# Mutating a minibinder against an Fe-S oxidoreductase

The target is an Fe-S oxidoreductase from Nitrosopumilaceae, or possibly one domain of it.

Target sequence: MQENLNSSHWKGLCEKCDHKSCCNDYVTPFVTALEYEQLSKLSNKDFADPVLINGINGYALKKKKNSEECIFWDREKGCTVYEKRPFDCKVFPFDIYKIDGKYTWVVYSCNPESDWSWSEGLLQVLEKDAITMDLLEHIDAFSDLGRLESSDKSYDFVILREVILPK

Starting binder: MKLEITREDGVITLRLTGDNARVEVVIPDNGEPPQITIDKKKNSEYEARRLFREGLRRLREERQ

The two are predicted to dock like this:
């Protein structure tokens, strides 16, 4: 059975990804307090450690013991909490930055001429269903005004548009 | 990037310093959650996020 439009497109990409770097725990995903509560309903594992980030309560996702794999990663099934992934995992390769005081959709791409117009339906669903106040608090506490500069060219990003928040 | 680790009275402090951003991880000895402080210059969000991710990784290593 095919995935719904929003999840089946990204699930196909994740399954075919050669690197899996977002799941192999080199990157440690950040988890908001609300996301932690949702994941706790799905798992009784000790899956995240509390941290205070610029004064805001959050969590850092764990690896499996003596491993670089995410605690929710299964080599045969992939992410075992896929539908309830933290925002940090759910929206990749997109992300939300606060640029010039505005929440802004970006996409990680080394090609500044890349066309991401096909993603508009996904972004609109995320704007309606996935952006919480605790997420925005963390973005506020972490973000800066202006353009980023990086020494790692393989993770450049393209600015897409301002986030449209519901009422 | 420079990493400094200090251990004083059971408190562990990790300081990660880049060209335009700084991340400090404080691990208290009293059971309270670690604190991560991010300070950065304008136009340094990507560097700040990289240092933050490295701070999280090293915090995990200190807890293992």
């Amino acid at each position: 059975m095919q995935e719904n439009l929003n999840s089946s497109h990204w699930k196909g990409l994740c399954e075919k990804c050669d690197h899996k770097s977002c799941c192999n725990d080199y990157v440690t995903p950040f988890v908001t307090a609300l996301e932690y509560e949702q994941l706790s309903k799905l798992s009784n594992k000790d899956f995240a450690d509390p941290v205070l980030i610029n004064g805001i309560n959050g969590y850092a996702l764990k690896k499996k013991k003596n491993s670089e794999e995410c605690i929710f990663w299964d080599r045969e099934k992939g992410c075992t909490v896929y539908e309830k992934r933290p925002f940090d995992c759910k929206v990749f390769p997109f992300d939300i930055y606060k640029i010039d005081g505005k929440y802004t959709w970006v996409v990680y791409s080394c090609n500044p001429e890349s066309d991401w117009s096909w993603s508009e339906g996904l972004l609109q669903v995320l704007e309606k269903d996935a952006i919480t106040m605790d997420l925005l608090e963390h973005i506020d506490a972490f973000s800066d005004l202006g353009r980023l500069e990086s020494s790692d060219k393989s993770y450049d990003f393209v600015i897409l548009r301002e986030v449209i928040l519901p009422k | 990037m420079k990493l400094e680790i200090t251990r004083e009275d059971g408190v562990i402090t990790l300081r990660l310093t880049g060209d335009n951003a700084r991340v400090e991880v404080v691990i208290p000895d009293n059971g309270e959650p670690p604190q991560i402080t991010i300070d950065k210059k304008k136009n340094s969000e990507y560097e700040a996020r990289r240092l933050f991710r490295e701070g999280l990784r090293r915090l995990r290593e200190e807890r293992q």

All structures and outcomes here are computed predictions, not measurements, and real binding may differ.

## Round 1: Leu59Gly

Leu59Gly versus the parent sequence, the best design so far: the predicted advantage goes to the parent. Leu59, in the binder's helix, only grazes target Val51. Glycine makes no lasting contact, and the binder shifts, drawing its Leu56 and Arg60 off target Thr28. Glycine's flexibility may loosen the helix.

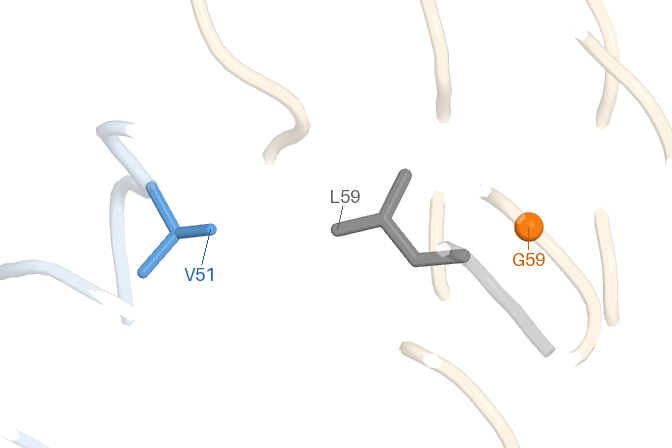
Leu59Gly beside target Val51, with the old side chain gray, the new one orange and target residues blue. In every panel, a dashed line is a polar contact in that particular model; the discussion ignores those that don't recur across predictions.

## Round 2: Ile36Ser, Asn43Leu and Ser44Lys

For these mutations, the predicted binding verdict is strongly unfavorable. In the parent, strand residue Ile36 forms backbone hydrogen bonds with target Leu52 and Asn54 and rests against Ile53. The binder's loop residue Asn43 meets target Gly146 and Arg147, while its helical Ser44 has no steady partner. The variant cannot be placed reliably, and no single mutation can be blamed.

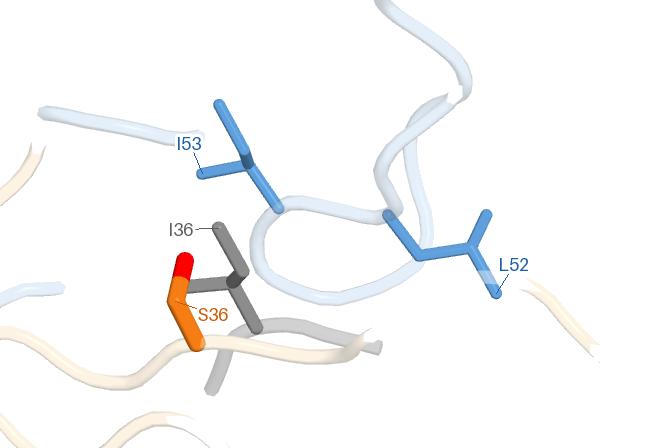
Ile36Ser with target Leu52 and Ile53.

## Round 3: Ile36Met, Lys40Thr and Lys42Arg

In short, this trio is expected to bind worse. Met36 keeps the backbone bonds but trades target Ile53 for Phe30. Further along the strand, Thr40 loses lysine's salt bridge to target Asp144, while loop position 42 leaves target Leu145 for a salt bridge with Asp152. The binder shifts, and its Arg49 loses target Ile96 and Tyr97. The new contacts apparently do not repay the losses.

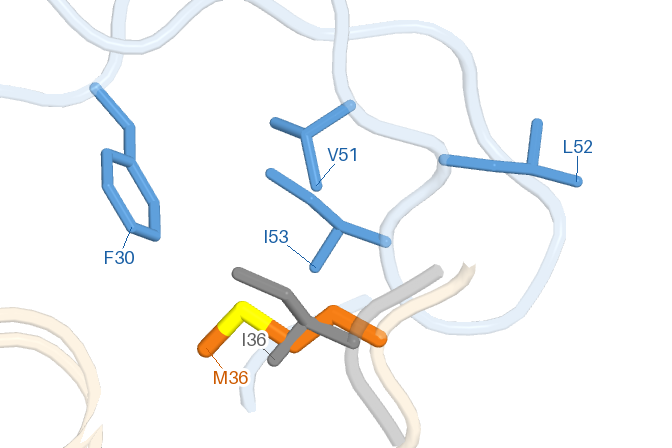
Ile36Met among target Phe30, Val51, Leu52 and Ile53.

## Round 4: Leu56Ala

Leu56Ala versus the parent sequence: a large predicted advantage to the parent. Leu56 reaches from the helix to target Thr28, and with alanine no dependable binding arrangement emerges. A methyl group is probably too small to replace leucine's hydrophobic bulk.

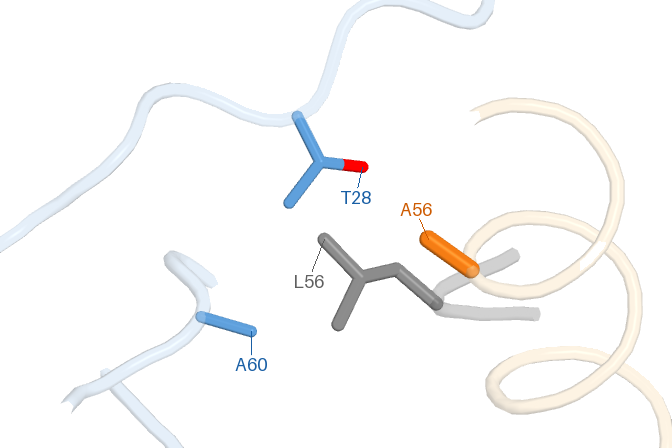
Leu56Ala near target Thr28 and Ala60.

## Round 5: Ile36Lys, Lys42Met and Tyr46Ile

The computed verdict on this combination is strongly unfavorable. The parent's Ile36 and Lys42 lie against target Ile53 and Leu145, respectively, and its helical Tyr46 brushes target Tyr97. The variant has no reliable placement. A charge at hydrophobic position 36 is a plausible cause, though it is not tested alone.

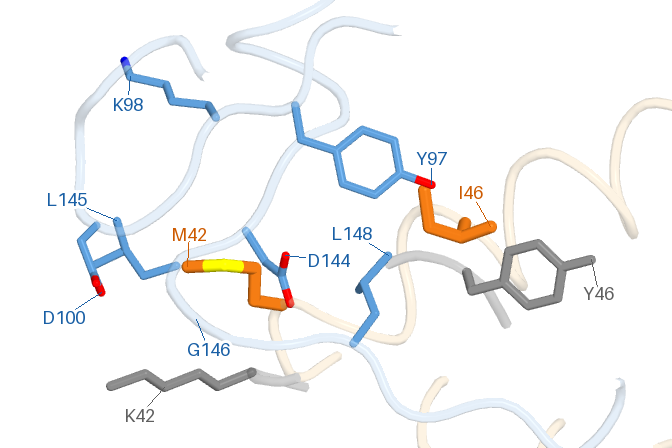
Tyr46Ile and Lys42Met overlaid on the parent's pose, near target Tyr97, Asp144 and Leu145.

## Round 6: Pro34Ala, Lys40Gly and Asn43Gly

The short version for this set: much worse predicted binding. In the parent, strand residue Pro34 bonds to the backbone of target Leu52, Lys40 contacts target Phe142, Ser143 and Asp144, and Asn43 meets target Gly146 and Arg147. The variant's position is too uncertain to show which change matters.

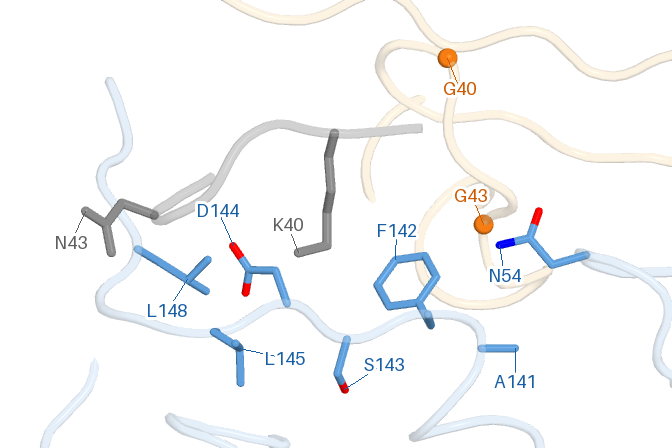
Asn43Gly and Lys40Gly overlaid on the parent's pose, near target Phe142, Asp144 and Leu145.

## Round 7: Lys40Gly

Lys40Gly alone versus the parent sequence: the predicted advantage goes to the variant, which becomes the new parent. Glycine gives up the salt bridge to target Asp144 and the packing against Phe142 and Ser143, and merely skims target Leu145. The contacts do not explain the gain, but this mutation alone cannot account for round 6.

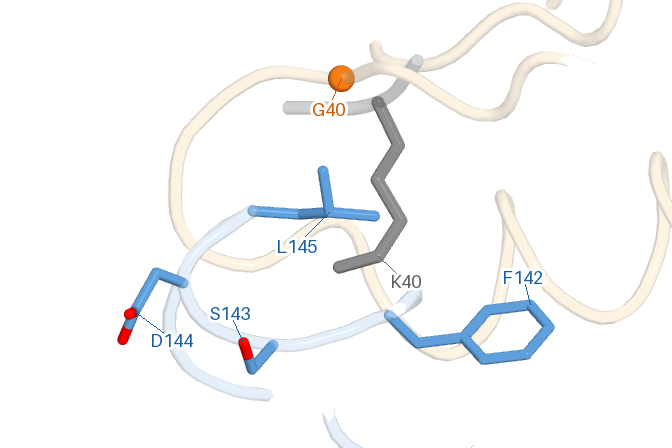
Lys40Gly with target Phe142, Ser143, Asp144 and Leu145.

## Round 8: Pro34Ala, Glu61Arg and Glu62Val

Here the predicted binding verdict is favorable, and all three mutations are carried forward. Unlike proline, alanine has a backbone NH to donate, and Ala34 bonds with target Pro50 as well as Leu52. Neither helical glutamate had a steady partner; Arg61 now forms a salt bridge with target Glu68, while Val62 remains unengaged. This round cannot divide the credit.

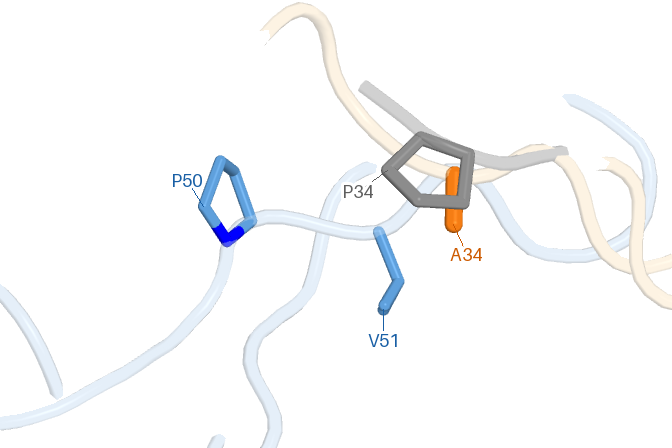
Pro34Ala beside target Pro50 and Val51.

## Round 9: Asn43Gly

In brief, Asn43Gly is expected to bind far worse. Asn43 only lightly touches target Leu148 and Glu149 in this parent, yet without it no convincing complex forms. Such faint contacts hardly explain the loss; glycine may make the loop before the helix too mobile.

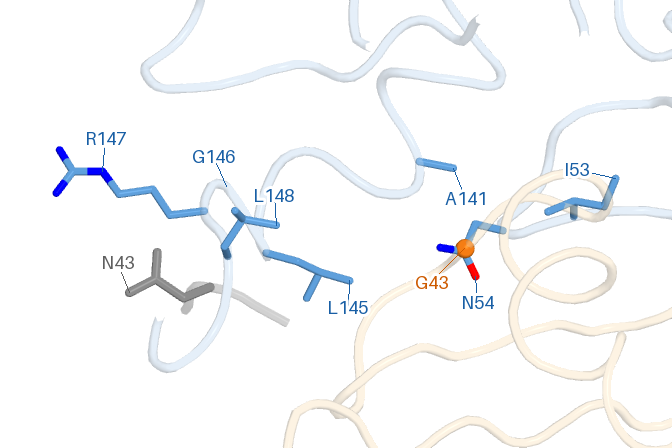
Asn43Gly overlaid on the parent's pose, near target Gly146, Arg147 and Leu148.

## Round 10: Glu45Pro

Glu45Pro versus the parent sequence: the modelled advantage stays with the parent. Glu45, early in the helix, lies against target Tyr97 and Phe142. Proline keeps Tyr97 but exchanges Phe142 for target Leu145 and Phe157. Its rigid ring may suit this junction less well, despite the new nonpolar contacts.

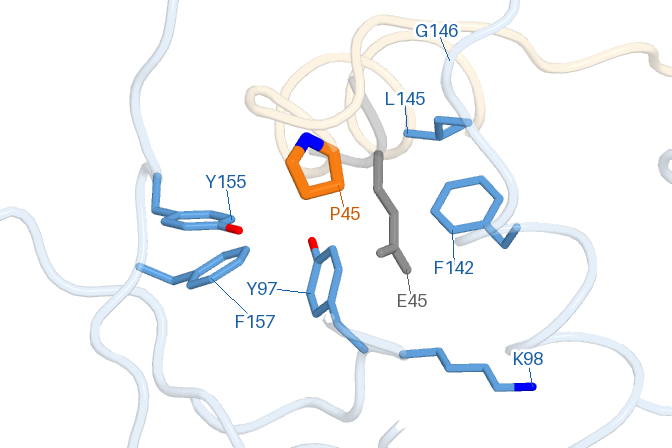
Glu45Pro among target Tyr97, Phe142, Leu145 and Phe157.

## Round 11: Arg60Asn

For Arg60Asn, the computed verdict is favorable, and the mutation joins the parent sequence. Helical Arg60 hydrogen-bonds to target Thr28 and pairs with Glu68, but also lies against the target's positively charged Lys63. Asparagine keeps the Thr28 bond, nestles against that residue and bonds to the backbone of target Leu61. A short, neutral amide seems to fit better here. Elsewhere, binder Asn43 gains a hydrogen bond to target Asp152, and binder Ser44 and Glu45 gain backbone bonds to target Gly146.

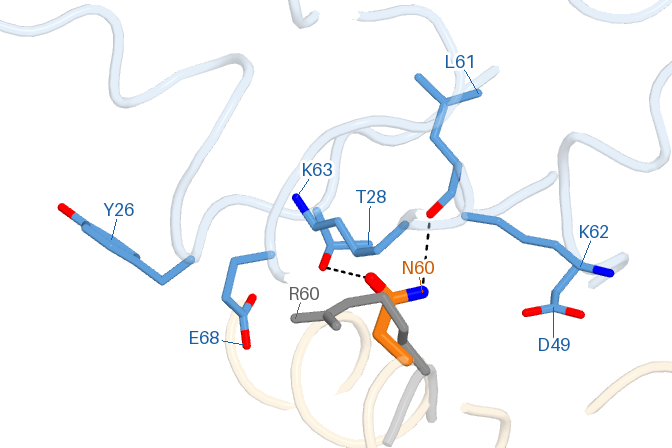
Arg60Asn with target Thr28, Leu61, Lys63 and Glu68.

## Round 12: Arg53Lys

The short version for Arg53Lys: little or no predicted change, so arginine stays. Both side chains reach from the helix to form a salt bridge with target Asp88, suggesting that charge matters more than shape. Lysine adds a bond to the backbone of target Thr28, while binder Ser44 loses its bond to target Gly146.

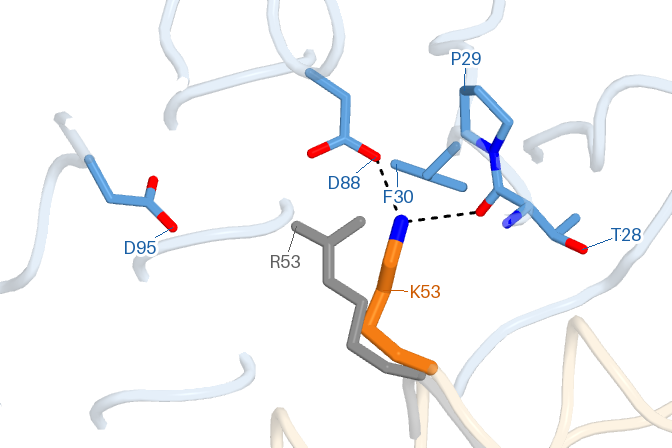
Arg53Lys near target Thr28 and Asp88.

## Round 13: Asn43Gly

Asn43Gly versus the updated parent sequence: a large predicted advantage to the parent. Asn43 now makes backbone bonds with target Gly146 and Arg147 and a hydrogen bond to Asp152. Glycine again leaves the binder without a trustworthy placement. Since the penalty appears with or without the Asp152 bond, loop shape is the likelier explanation.

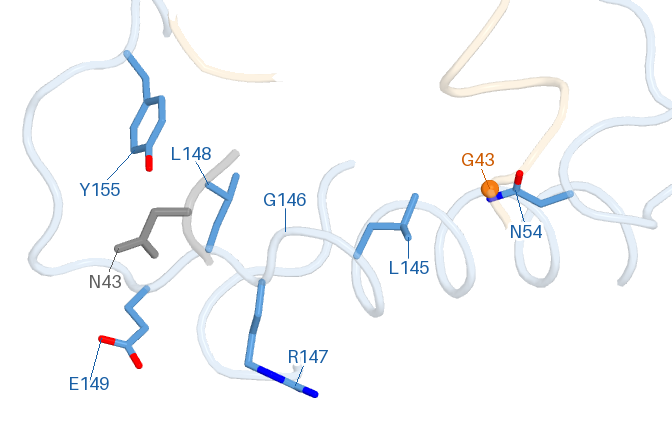
Asn43Gly overlaid on the parent's pose, beside target Gly146, Arg147 and Glu149.

## Round 14: Leu59Glu

The predicted verdict on Leu59Glu is unfavorable. Leucine grazes target Val51 and Ala60, whereas glutamate finds no steady partner. Binder Arg57 gains a salt bridge to target Glu68, but contacts with target Ile53, Arg147 and Glu149 are lost. Both glycine and glutamate fare worse here, so leucine's nonpolar bulk may help position the helix.

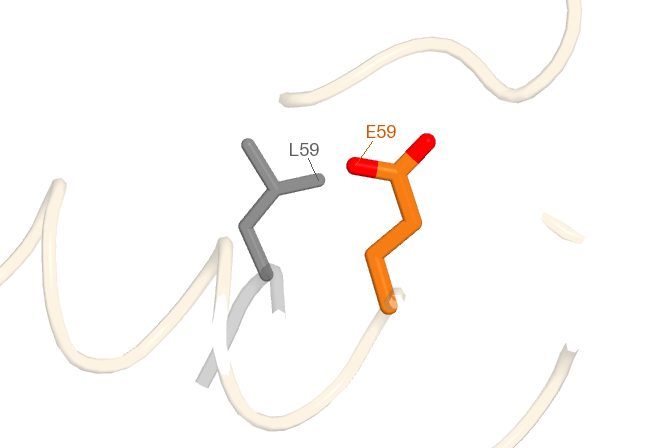
Leu59Glu, with the parent overlaid on the variant's pose and no target residue close enough to draw.

## Round 15: Ile36Ser

Put briefly, Ile36Ser alone is expected to bind far worse. Ile36 sits against target Val51 and Ile53 while its backbone pairs with Leu52 and Asn54. Serine holds none of these contacts, and the binder docks differently. The strand pairing probably depends on hydrophobic support that a small polar residue cannot give.

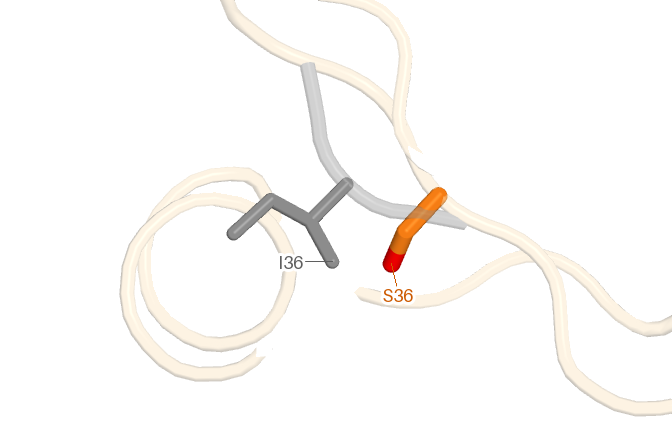
Ile36Ser, with the parent overlaid on the variant's pose and no target residue within drawing range.

## Round 16: Ala34Pro

Ala34Pro versus the parent sequence: the predicted advantage lies with the parent. Restoring proline keeps the backbone bond to target Leu52 but removes the one to Pro50, and contacts with target Ile53, Glu149 and Asp152 are lost elsewhere. This reversal isolates position 34 and suggests that alanine contributes to the gain in round 8.

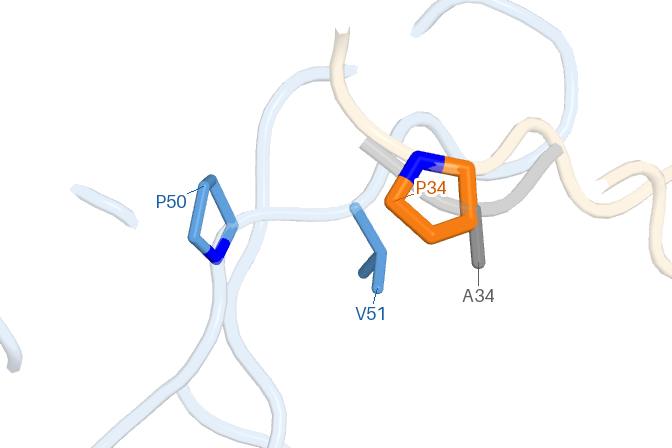
Ala34Pro beside target Pro50 and Val51.

## Round 17: Ser44Thr, Ala48Leu and Gln64Lys

For these mutations, the modelled verdict is strongly unfavorable. The binder adopts a different pose, in which Thr44 meets target Tyr155 instead of bonding to Gly146. Helix position 48, formerly just brushing target Phe142, presses against it and Phe30. Terminal Lys64 loses glutamine's hydrogen bonds to the backbone of target Lys64 and Ser67. Added bulk may displace the helix, but the individual effects cannot be separated.

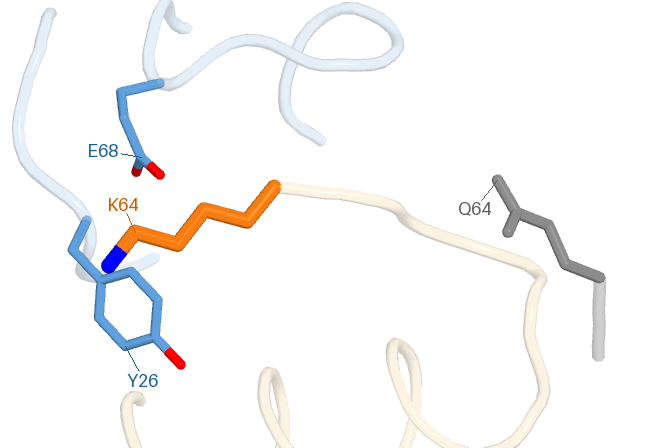
Gln64Lys near target Tyr26 and Glu68, with the parent overlaid on the variant's pose.

## The design with Pro34Ala, Lys40Gly, Arg60Asn, Glu61Arg and Glu62Val

The best design is the one from round 11. It is predicted to bind far better than the starting binder, and its interface is modelled with confidence.

Final binder: MKLEITREDGVITLRLTGDNARVEVVIPDNGEPAQITIDGKKNSEYEARRLFREGLRRLNRVRQ

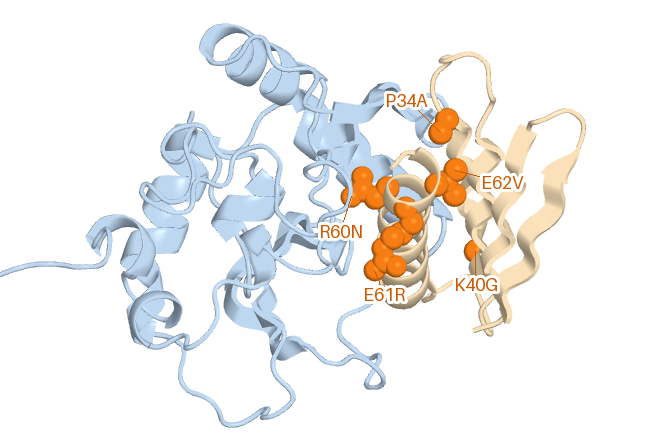
The final complex, with the target pale blue, the binder pale orange and side chains that differ from the start as orange spheres.

The predictions favor a binder strand that pairs with the target's backbone from Pro50 to Asn54. It does best with a free backbone NH at position 34, as in alanine, and hydrophobic isoleucine at 36. Nearby, binder Ile38 meets target Ile53, Phe142 and Leu145. Glycine is preferred to lysine at binder position 40, and asparagine to glycine at 43, beside the target's Gly146 loop.

Along the binder's helix, the predictions favor a positive charge at 53 for target Asp88, leucines at 56 and 59, and a short amide at 60 for target Thr28 and Leu61. Binder Arg49 and Arg61 pair with target Asp95 and Glu68, respectively, and binder Phe52 lies against target Phe30, Ile53 and Phe142, although none of these binder positions is tested alone.

The binder changes predicted to be worth avoiding are proline at 34 or 45, glycine or glutamate at 59 and, above all, serine at 36, glycine at 43 and alanine at 56.